Target: BPL/LPL catalytic domain-containing protein (the sequence may be one domain of it)
Target sequence: MIITTIKPYSLEEIKKLKEEFGLYIKTVIDIKKKICSAGMKLHFEGEQILISQESDQINIWGGGVDLQTKTIDFNAIINIRPRDNNRTNVIQDPKIQVEYEKLTKHFFKEIL
Starting design, a nanobody and the first reference: EVQLVESGGGLVQPGGSLRLSCAASGRIGSNYIMGWYRQAPGKGRELVAGITSSGKSTGYADSVKGRFTISRDNAKNTLYLQMNSLRPEDTAVYYCAFYPILYYGDTTLTEVYWGQGTLVTVSS

Computed backbone of the complex, before any changes:
Amino acid sequence: MIITTIKPYSLEEIKKLKEEFGLYIKTVIDIKKKICSAGMKLHFEGEQILISQESDQINIWGGGVDLQTKTIDFNAIINIRPRDNNRTNVIQDPKIQVEYEKLTKHFFKEIL
Amino acid sequence: EVQLVESGGGLVQPGGSLRLSCAASGRIGSNYIMGWYRQAPGKGRELVAGITSSGKSTGYADSVKGRFTISRDNAKNTLYLQMNSLRPEDTAVYYCAFYPILYYGDTTLTEVYWGQGTLVTVSS
Repeated sequence: MIITTIKPYSLEEIKKLKEEFGLYIKTVIDIKKKICSAGMKLHFEGEQILISQESDQINIWGGGVDLQTKTIDFNAIINIRPRDNNRTNVIQDPKIQVEYEKLTKHFFKEIL
Repeated sequence: EVQLVESGGGLVQPGGSLRLSCAASGRIGSNYIMGWYRQAPGKGRELVAGITSSGKSTGYADSVKGRFTISRDNAKNTLYLQMNSLRPEDTAVYYCAFYPILYYGDTTLTEVYWGQGTLVTVSS
């Protein structure tokens, strides 16, 4: 089950994500509208949900949360966009990476 | 509720092509995602490709990029998977998946509905 929201994930929602995906939860965030999708098998699924809800692709970035180490991952194949100077799966712009980290901490504040 | 019926599977030689279809009926709605999954014998089910209800955004697993193309016909509520340059490792039961987007205030939930599957065998 993919859970897309503008508010922090509850402990119950995080428990459901752990039951399905274990200790690594994929995330996709619209950094302008501050919307997070979590619990996809591919980052593409989270990106498509956000686009279907009128997010602009230029603002959508992917990563994840490692629940064991409590670290934030900035790797997603959806991040590869040469026209916007992101040539790898890692979020390369430091300003975007900082915003992604801040939002991830906000959405997962119950466990981060 | 949504019903999904896959077709177009069969036996094909390596390097060949097949086109899978998935006819969707019932409560389709306006906001959803569709996709193709596959399950090889003795393995878990994996995502192959997905597409939005608008048809404007698609995605593919790394193992099929450049060989498979997902598409939709909105008038027929039908999802397609064009499979080219098939390899023996593409042998699997292929499942159509439907992801309705359900709104609950500031949160949406997305659960998957499955078809019964269509078998694709790639063998010489």

Every structure and every binding outcome here is computed, not measured in a laboratory. Residues are numbered sequentially along each chain shown.

## I101V + Y103N

Both positions lie in the binder's CDR3. What happens when I101 loses one carbon and Y103 exchanges its aromatic ring for a small amide?

Prediction: this variant is a much poorer predicted binder, and the reference stays. In the reference, Y103 rests against target Q53, while I101 makes only slight contact with target I49, S52 and Q53. The variant yields no reliable pose, so its new contacts are unknown. Losing the tyrosine's broad surface may matter, but the two mutations are not separated.

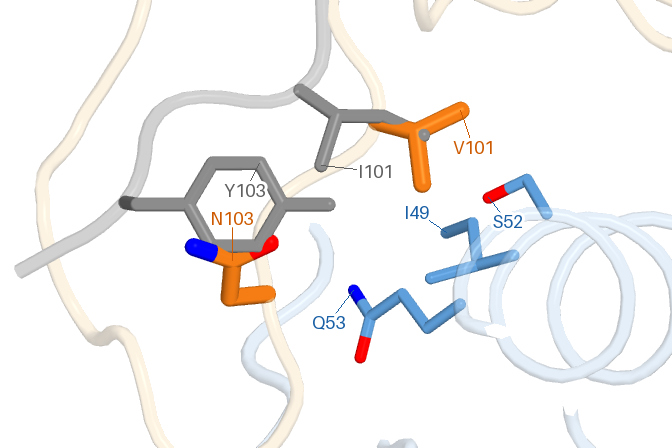
Close-up of I101V + Y103N laid onto the earlier design's pose, with old side chains gray, new ones orange, and target I49, S52 and Q53 blue. Only one of the repeated predictions is pictured each time, with dashes for its possible hydrogen bonds; the discussion ignores those that don't recur across predictions.

## I28T

I28 is in CDR1. What does replacing its greasy side chain with a smaller, polar threonine do?

Prediction: predicted affinity falls sharply, and the reference stays. I28 has no steady contact with the target to lose, and the model cannot place T28 with confidence. The contacts therefore do not explain this result.

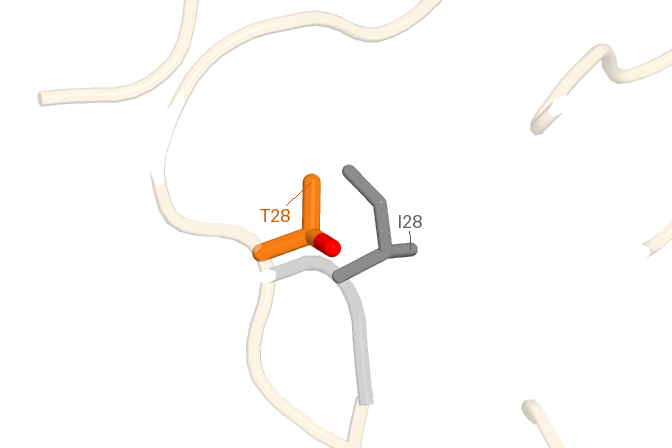
Close-up of I28T, with no target residue close enough to be drawn.

## T58S + Y99K

T58 belongs to CDR2 and Y99 to CDR3. How does the design respond when T58 loses a methyl group and Y99 becomes a flexible, positively charged lysine?

Prediction: the pair is disfavored by the calculation, and the reference stays. Y99 had hydrogen-bonded to target E45, and T58 had touched target Q48 only lightly. Neither new side chain has a dependable position. Lysine's charge could in principle suit acidic E45, but it lacks tyrosine's ring, which may be the greater loss. The mutations came together, so neither can be blamed alone.

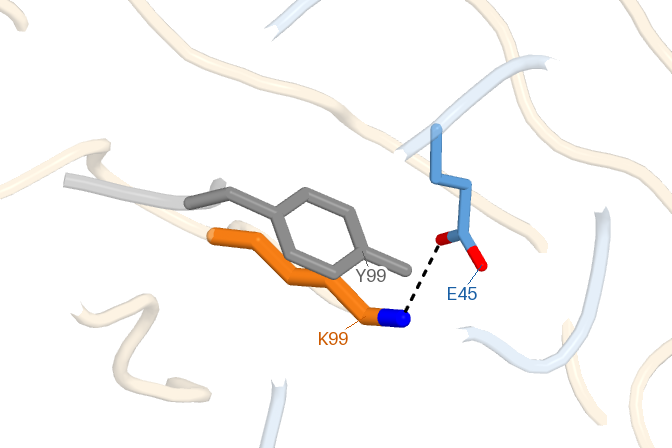
Close-up of Y99K, with target E45 drawn.

## I33A

I33 sits in CDR1. What if most of its hydrophobic side chain is removed, leaving alanine?

Prediction: the variant is predicted to bind far more weakly, and the reference keeps I33. That isoleucine lies against target Q48 and I49; with A33, the modelled complex is no longer trustworthy. Alanine is probably too small to fill the same space.

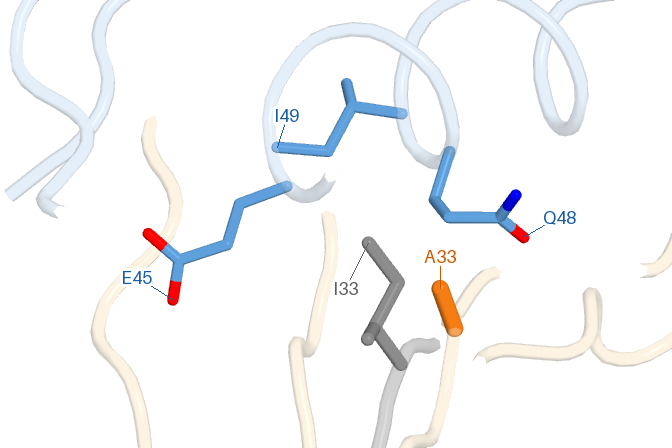
Close-up of I33A, with target E45, Q48 and I49 drawn.

## D106E

D106 is in CDR3. Does adding one carbon, while keeping the negative charge, alter the outcome?

Prediction: yes, predicted affinity falls, and the reference stays. D106 pairs with target I6 through a backbone-to-backbone hydrogen bond and also rests against it. No confident placement emerges for E106. Since the charge is unchanged, the extra length is the likelier problem.

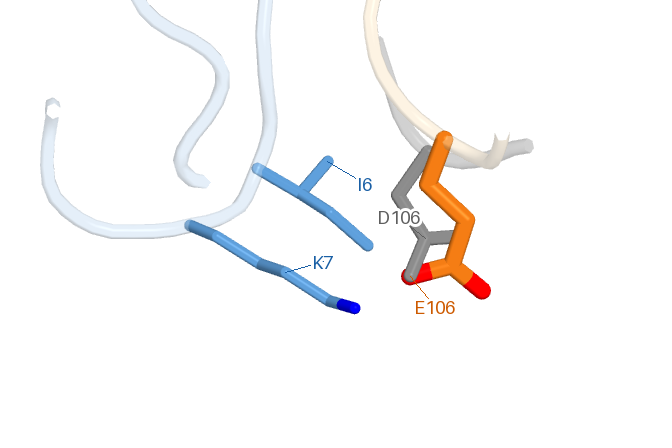
Close-up of D106E, with target I6 and K7 drawn.

## I33Q

Back in CDR1, what if I33 becomes glutamine, which is longer and polar?

Prediction: this is a poorer predicted binder, and I33 remains in the reference. The isoleucine's contacts with target Q48 and I49 cannot be traced in the variant, whose pose is uncertain. A polar amide is probably a weak substitute for a hydrophobic side chain beside I49.

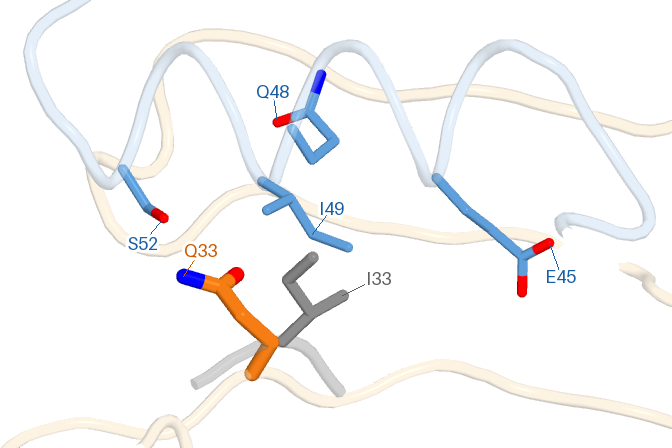
Close-up of I33Q laid onto the earlier design's pose, with target E45, Q48, I49 and S52 drawn.

## T107S + T108I

These neighbors are in CDR3. What follows when T107 is trimmed to serine and T108 becomes a larger, hydrophobic isoleucine?

Prediction: the variant is predicted to bind more tightly and becomes the new reference, carrying S107 and I108 forward. T107 had contacted target T5, partly by a hydrogen bond; S107 hydrogen-bonds to target E13 instead. Position 108 keeps its backbone pairing with target T4, but exchanges a hydrogen bond to target Q53 for side-chain packing there. Y103 now hydrogen-bonds to Q53, while D106 loses its backbone bond to target I6. The new polar contact with E13 may help, though the two mutations' shares are unknown.

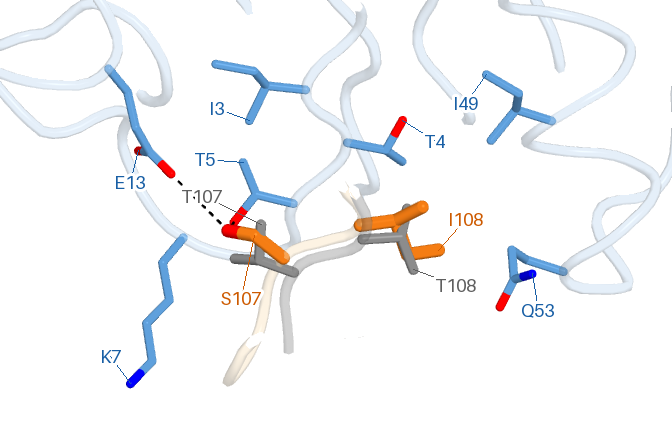
Close-up of T107S + T108I, with target I3, T4, T5, K7, E13, I49 and Q53 drawn.

## T110V

T110 is also in CDR3. Valine has a similar shape but no hydroxyl; does the exchange matter?

Prediction: the variant is disfavored by the calculation, so T110 stays. V110 itself preserves both of the threonine's contacts, the backbone pairing with target I2 and the packing against target I49. The visible loss is elsewhere: S107 no longer hydrogen-bonds to target E13. That loss may contribute, but the contacts at position 110 do not explain the drop.

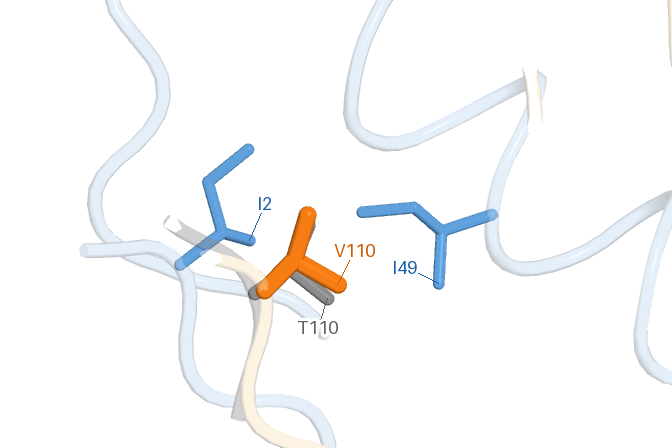
Close-up of T110V, with target I2 and I49 drawn.

## Y99H

How does Y99 in CDR3 fare as histidine, which is still aromatic but smaller and without the hydroxyl?

Prediction: predicted affinity falls by a wide margin, and Y99 stays. The tyrosine both hydrogen-bonds to target E45 and lies against it. H99 gives no pose firm enough to interpret. An aromatic ring alone seems insufficient; tyrosine's combination of size and hydroxyl may be what suits this spot.

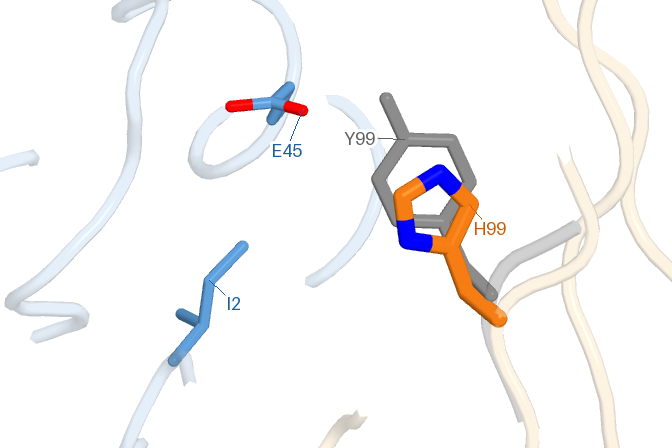
Close-up of Y99H, with target I2 and E45 drawn.

## I33L

What if I33 in CDR1 becomes leucine, equal in size and hydrophobicity but branched at a different point?

Prediction: this variant is a poorer predicted binder, and I33 stays. In the current reference, I33 contacts target Q48, I49 and S52. L33 keeps the first two but loses S52. Side-chain shape, and not only greasiness, appears to matter here.

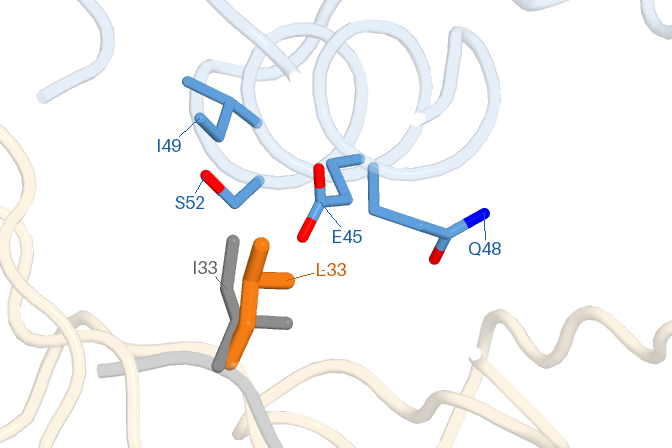
Close-up of I33L, with target E45, Q48, I49 and S52 drawn.

## I33Y

Can the same CDR1 position use a large aromatic side chain that also carries a hydroxyl?

Prediction: the calculation disfavors it, and I33 stays once more. Y33 gains a hydrogen bond to target Q48 and still contacts Q48 and S52, but it loses I49. Nearby, binder Y37 and L47 shift their packing among target L42, F44 and Q48, and Y99 loses its hydrogen bond to target E45. Tyrosine's bulk probably disturbs these neighbors, outweighing its own new bond.

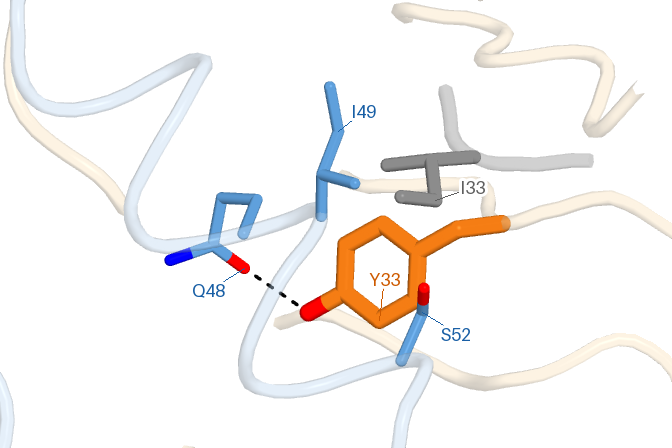
Close-up of I33Y, with target Q48, I49 and S52 drawn.

## I33V

What if I33 is shortened by just one carbon, to valine?

Prediction: predicted affinity rises, making this the new reference with V33 added to S107 and I108. V33 itself touches less of the target, keeping Q48 but losing I49 and S52. In return, binder N31 hydrogen-bonds to the backbone of target S52, and binder S57 settles against target I51. The smaller side chain may allow these neighboring contacts.

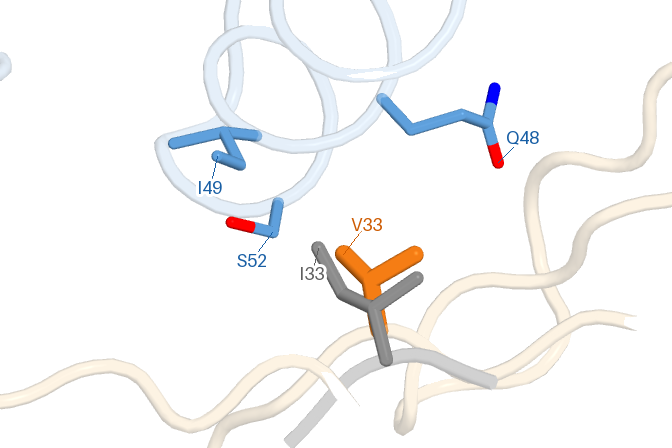
Close-up of I33V, with target Q48, I49 and S52 drawn.

## G50F + Y99N

G50 is in CDR2 and Y99 in CDR3. What if the glycine gains a large ring while the tyrosine gives way to a small amide?

Prediction: the pair is predicted to bind far more weakly, and the reference stays. G50 had only grazed target F44 and Q48; F50 packs against Q48 and I51. N99 abandons target E45 for Q48 and I49, and Y37 gains a hydrogen bond to Q48. Meanwhile, the N31 bond to S52 and the S57 contact with I51 vanish. Added bulk may displace those neighbors, but the two mutations cannot be separated.

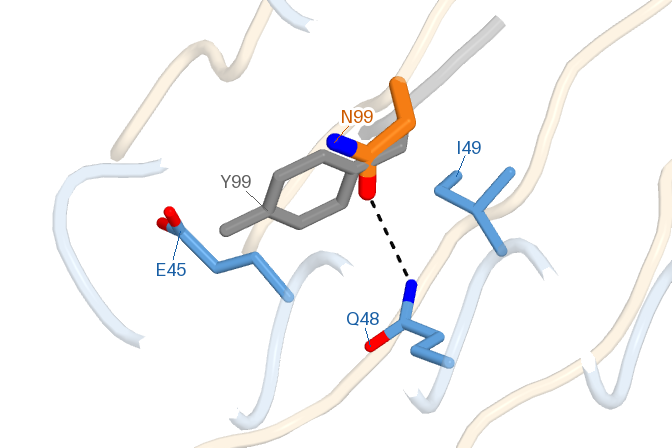
Close-up of Y99N from the G50F + Y99N variant, with target E45, Q48 and I49 drawn.

## V33S

What happens if V33 in CDR1 becomes serine, which is small and polar?

Prediction: this is a far poorer predicted binder, and V33 stays. The valine's contact with target Q48 has no dependable counterpart, because the model does not place S33 reliably. Serine offers little hydrophobic surface, a plausible reason for the fall.

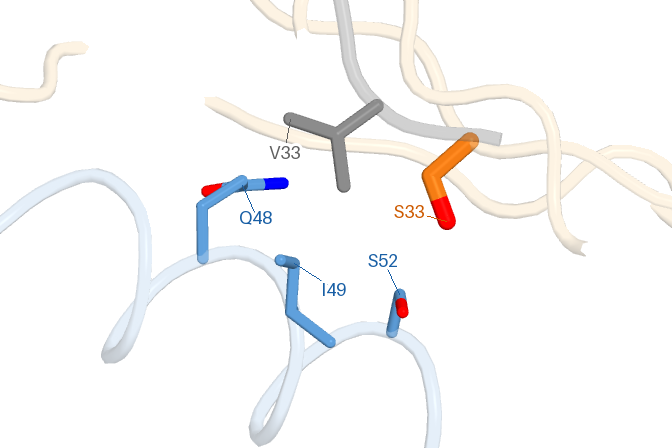
Close-up of V33S, with target Q48, I49 and S52 drawn.

## G50L + Y99L

Now both G50 in CDR2 and Y99 in CDR3 become leucine. Does extra hydrophobic surface at both positions help?

Prediction: no, predicted affinity drops steeply, and the reference stays. L50 gains packing against target F44, E45 and Q48, and Y37 forms a hydrogen bond to E45. L99 still rests against E45 but cannot hydrogen-bond to it through its side chain. That loss may count, yet the pairing hides each mutation's share.

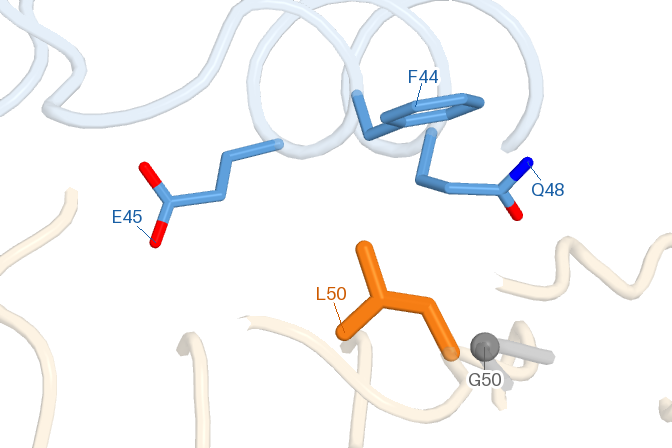
Close-up of G50L from the G50L + Y99L variant, with target F44, E45 and Q48 drawn.

## K56R

K56 is in CDR2. Does arginine, which is also positively charged but has a broader head group, behave differently?

Prediction: yes, the calculation favors it by a large margin, and R56 joins V33, S107 and I108 in the new reference. K56 had no steady target contact. R56 forms a salt bridge with target E54 and hydrogen-bonds to the backbone of I51 and S52. Framework residues Y37, R45 and E46 also gain contacts with target L42 or F44, while those from N31, V33 and S57 disappear. Arginine's capacity for several polar contacts at once probably outweighs these losses.

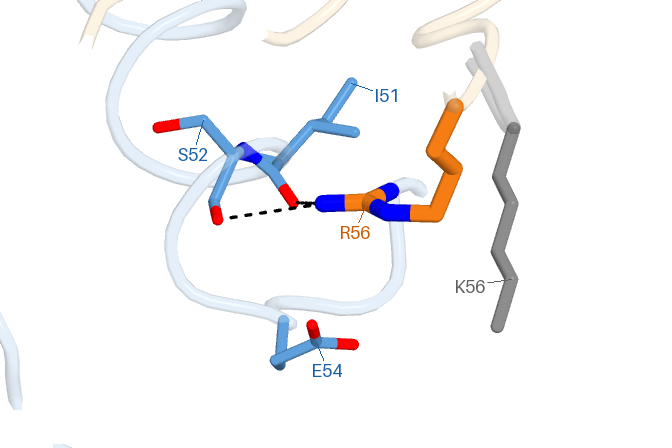
Close-up of K56R, with target I51, S52 and E54 drawn.

## L109M

L109 is in CDR3. Does methionine, another hydrophobic side chain but a more flexible one, change anything?

Prediction: predicted affinity is essentially unchanged, and the reference keeps L109. Both side chains rest against target I3. A new salt bridge between binder D62 and target R83 brings no clear predicted gain. The similar hydrophobic character of leucine and methionine fits this near-equivalence.

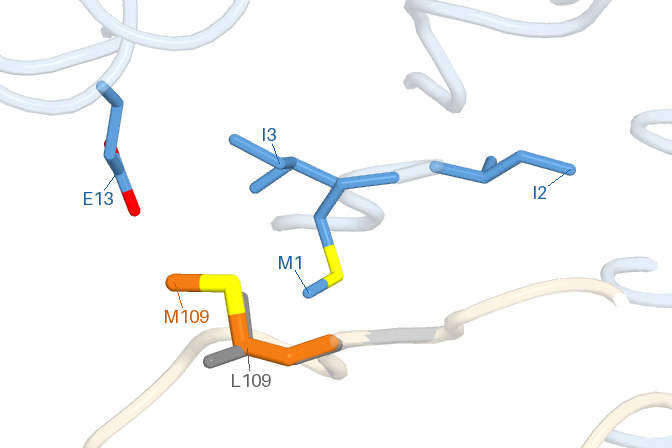
Close-up of L109M, with target M1, I2, I3 and E13 drawn.

## What this target wants from a binder

The best predicted design is the K56R variant, which combines I33V, K56R, T107S and T108I and is predicted to bind far more tightly than the start.

Final design: EVQLVESGGGLVQPGGSLRLSCAASGRIGSNYVMGWYRQAPGKGRELVAGITSSGRSTGYADSVKGRFTISRDNAKNTLYLQMNSLRPEDTAVYYCAFYPILYYGDSILTEVYWGQGTLVTVSS

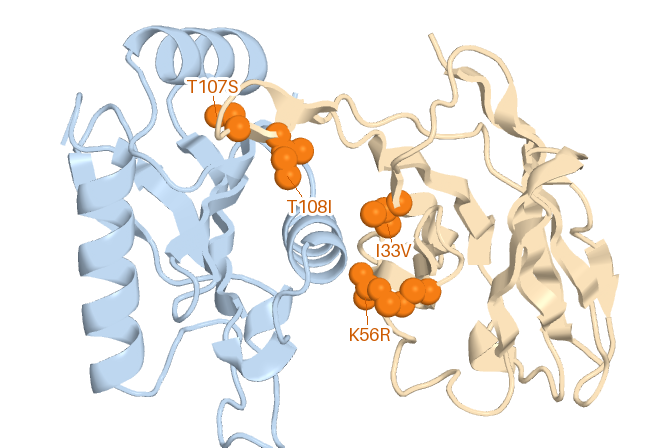
The whole final complex, with the target pale blue, the binder pale orange, and the side chains that differ from the start shown as orange spheres.

The predictions favor a CDR3 that runs along target residues 1 to 7, with backbone pairing from I108 to T4 and from T110 to I2. Within it, hydrophobic leucine or methionine serves about equally at 109, and threonine is preferred to valine at 110. Serine at 107 with isoleucine at 108 is favored as a pair. Aspartate is preferred to glutamate at 106, where it forms a salt bridge with target K7 in the final model.

At 56, the predictions favor arginine, which reaches E54 and the backbone beside it. At 33, they favor valine: alanine, serine, glutamine, leucine and tyrosine all fare worse than the reference of their time. V33 has no listed contact in the final model, so its benefit may be indirect.

Tyrosine is the safest choice at 99, beside E45. Histidine alone is strongly disfavored, while lysine, asparagine and leucine failed only alongside other mutations. Bulk at G50 is also suspect, though never tested alone. I28 is best left in place, for reasons the contacts do not show. Finally, the framework surface formed by Y37, R45, E46, L47 and W114 is worth preserving, since it covers target L42 and F44 in the final model.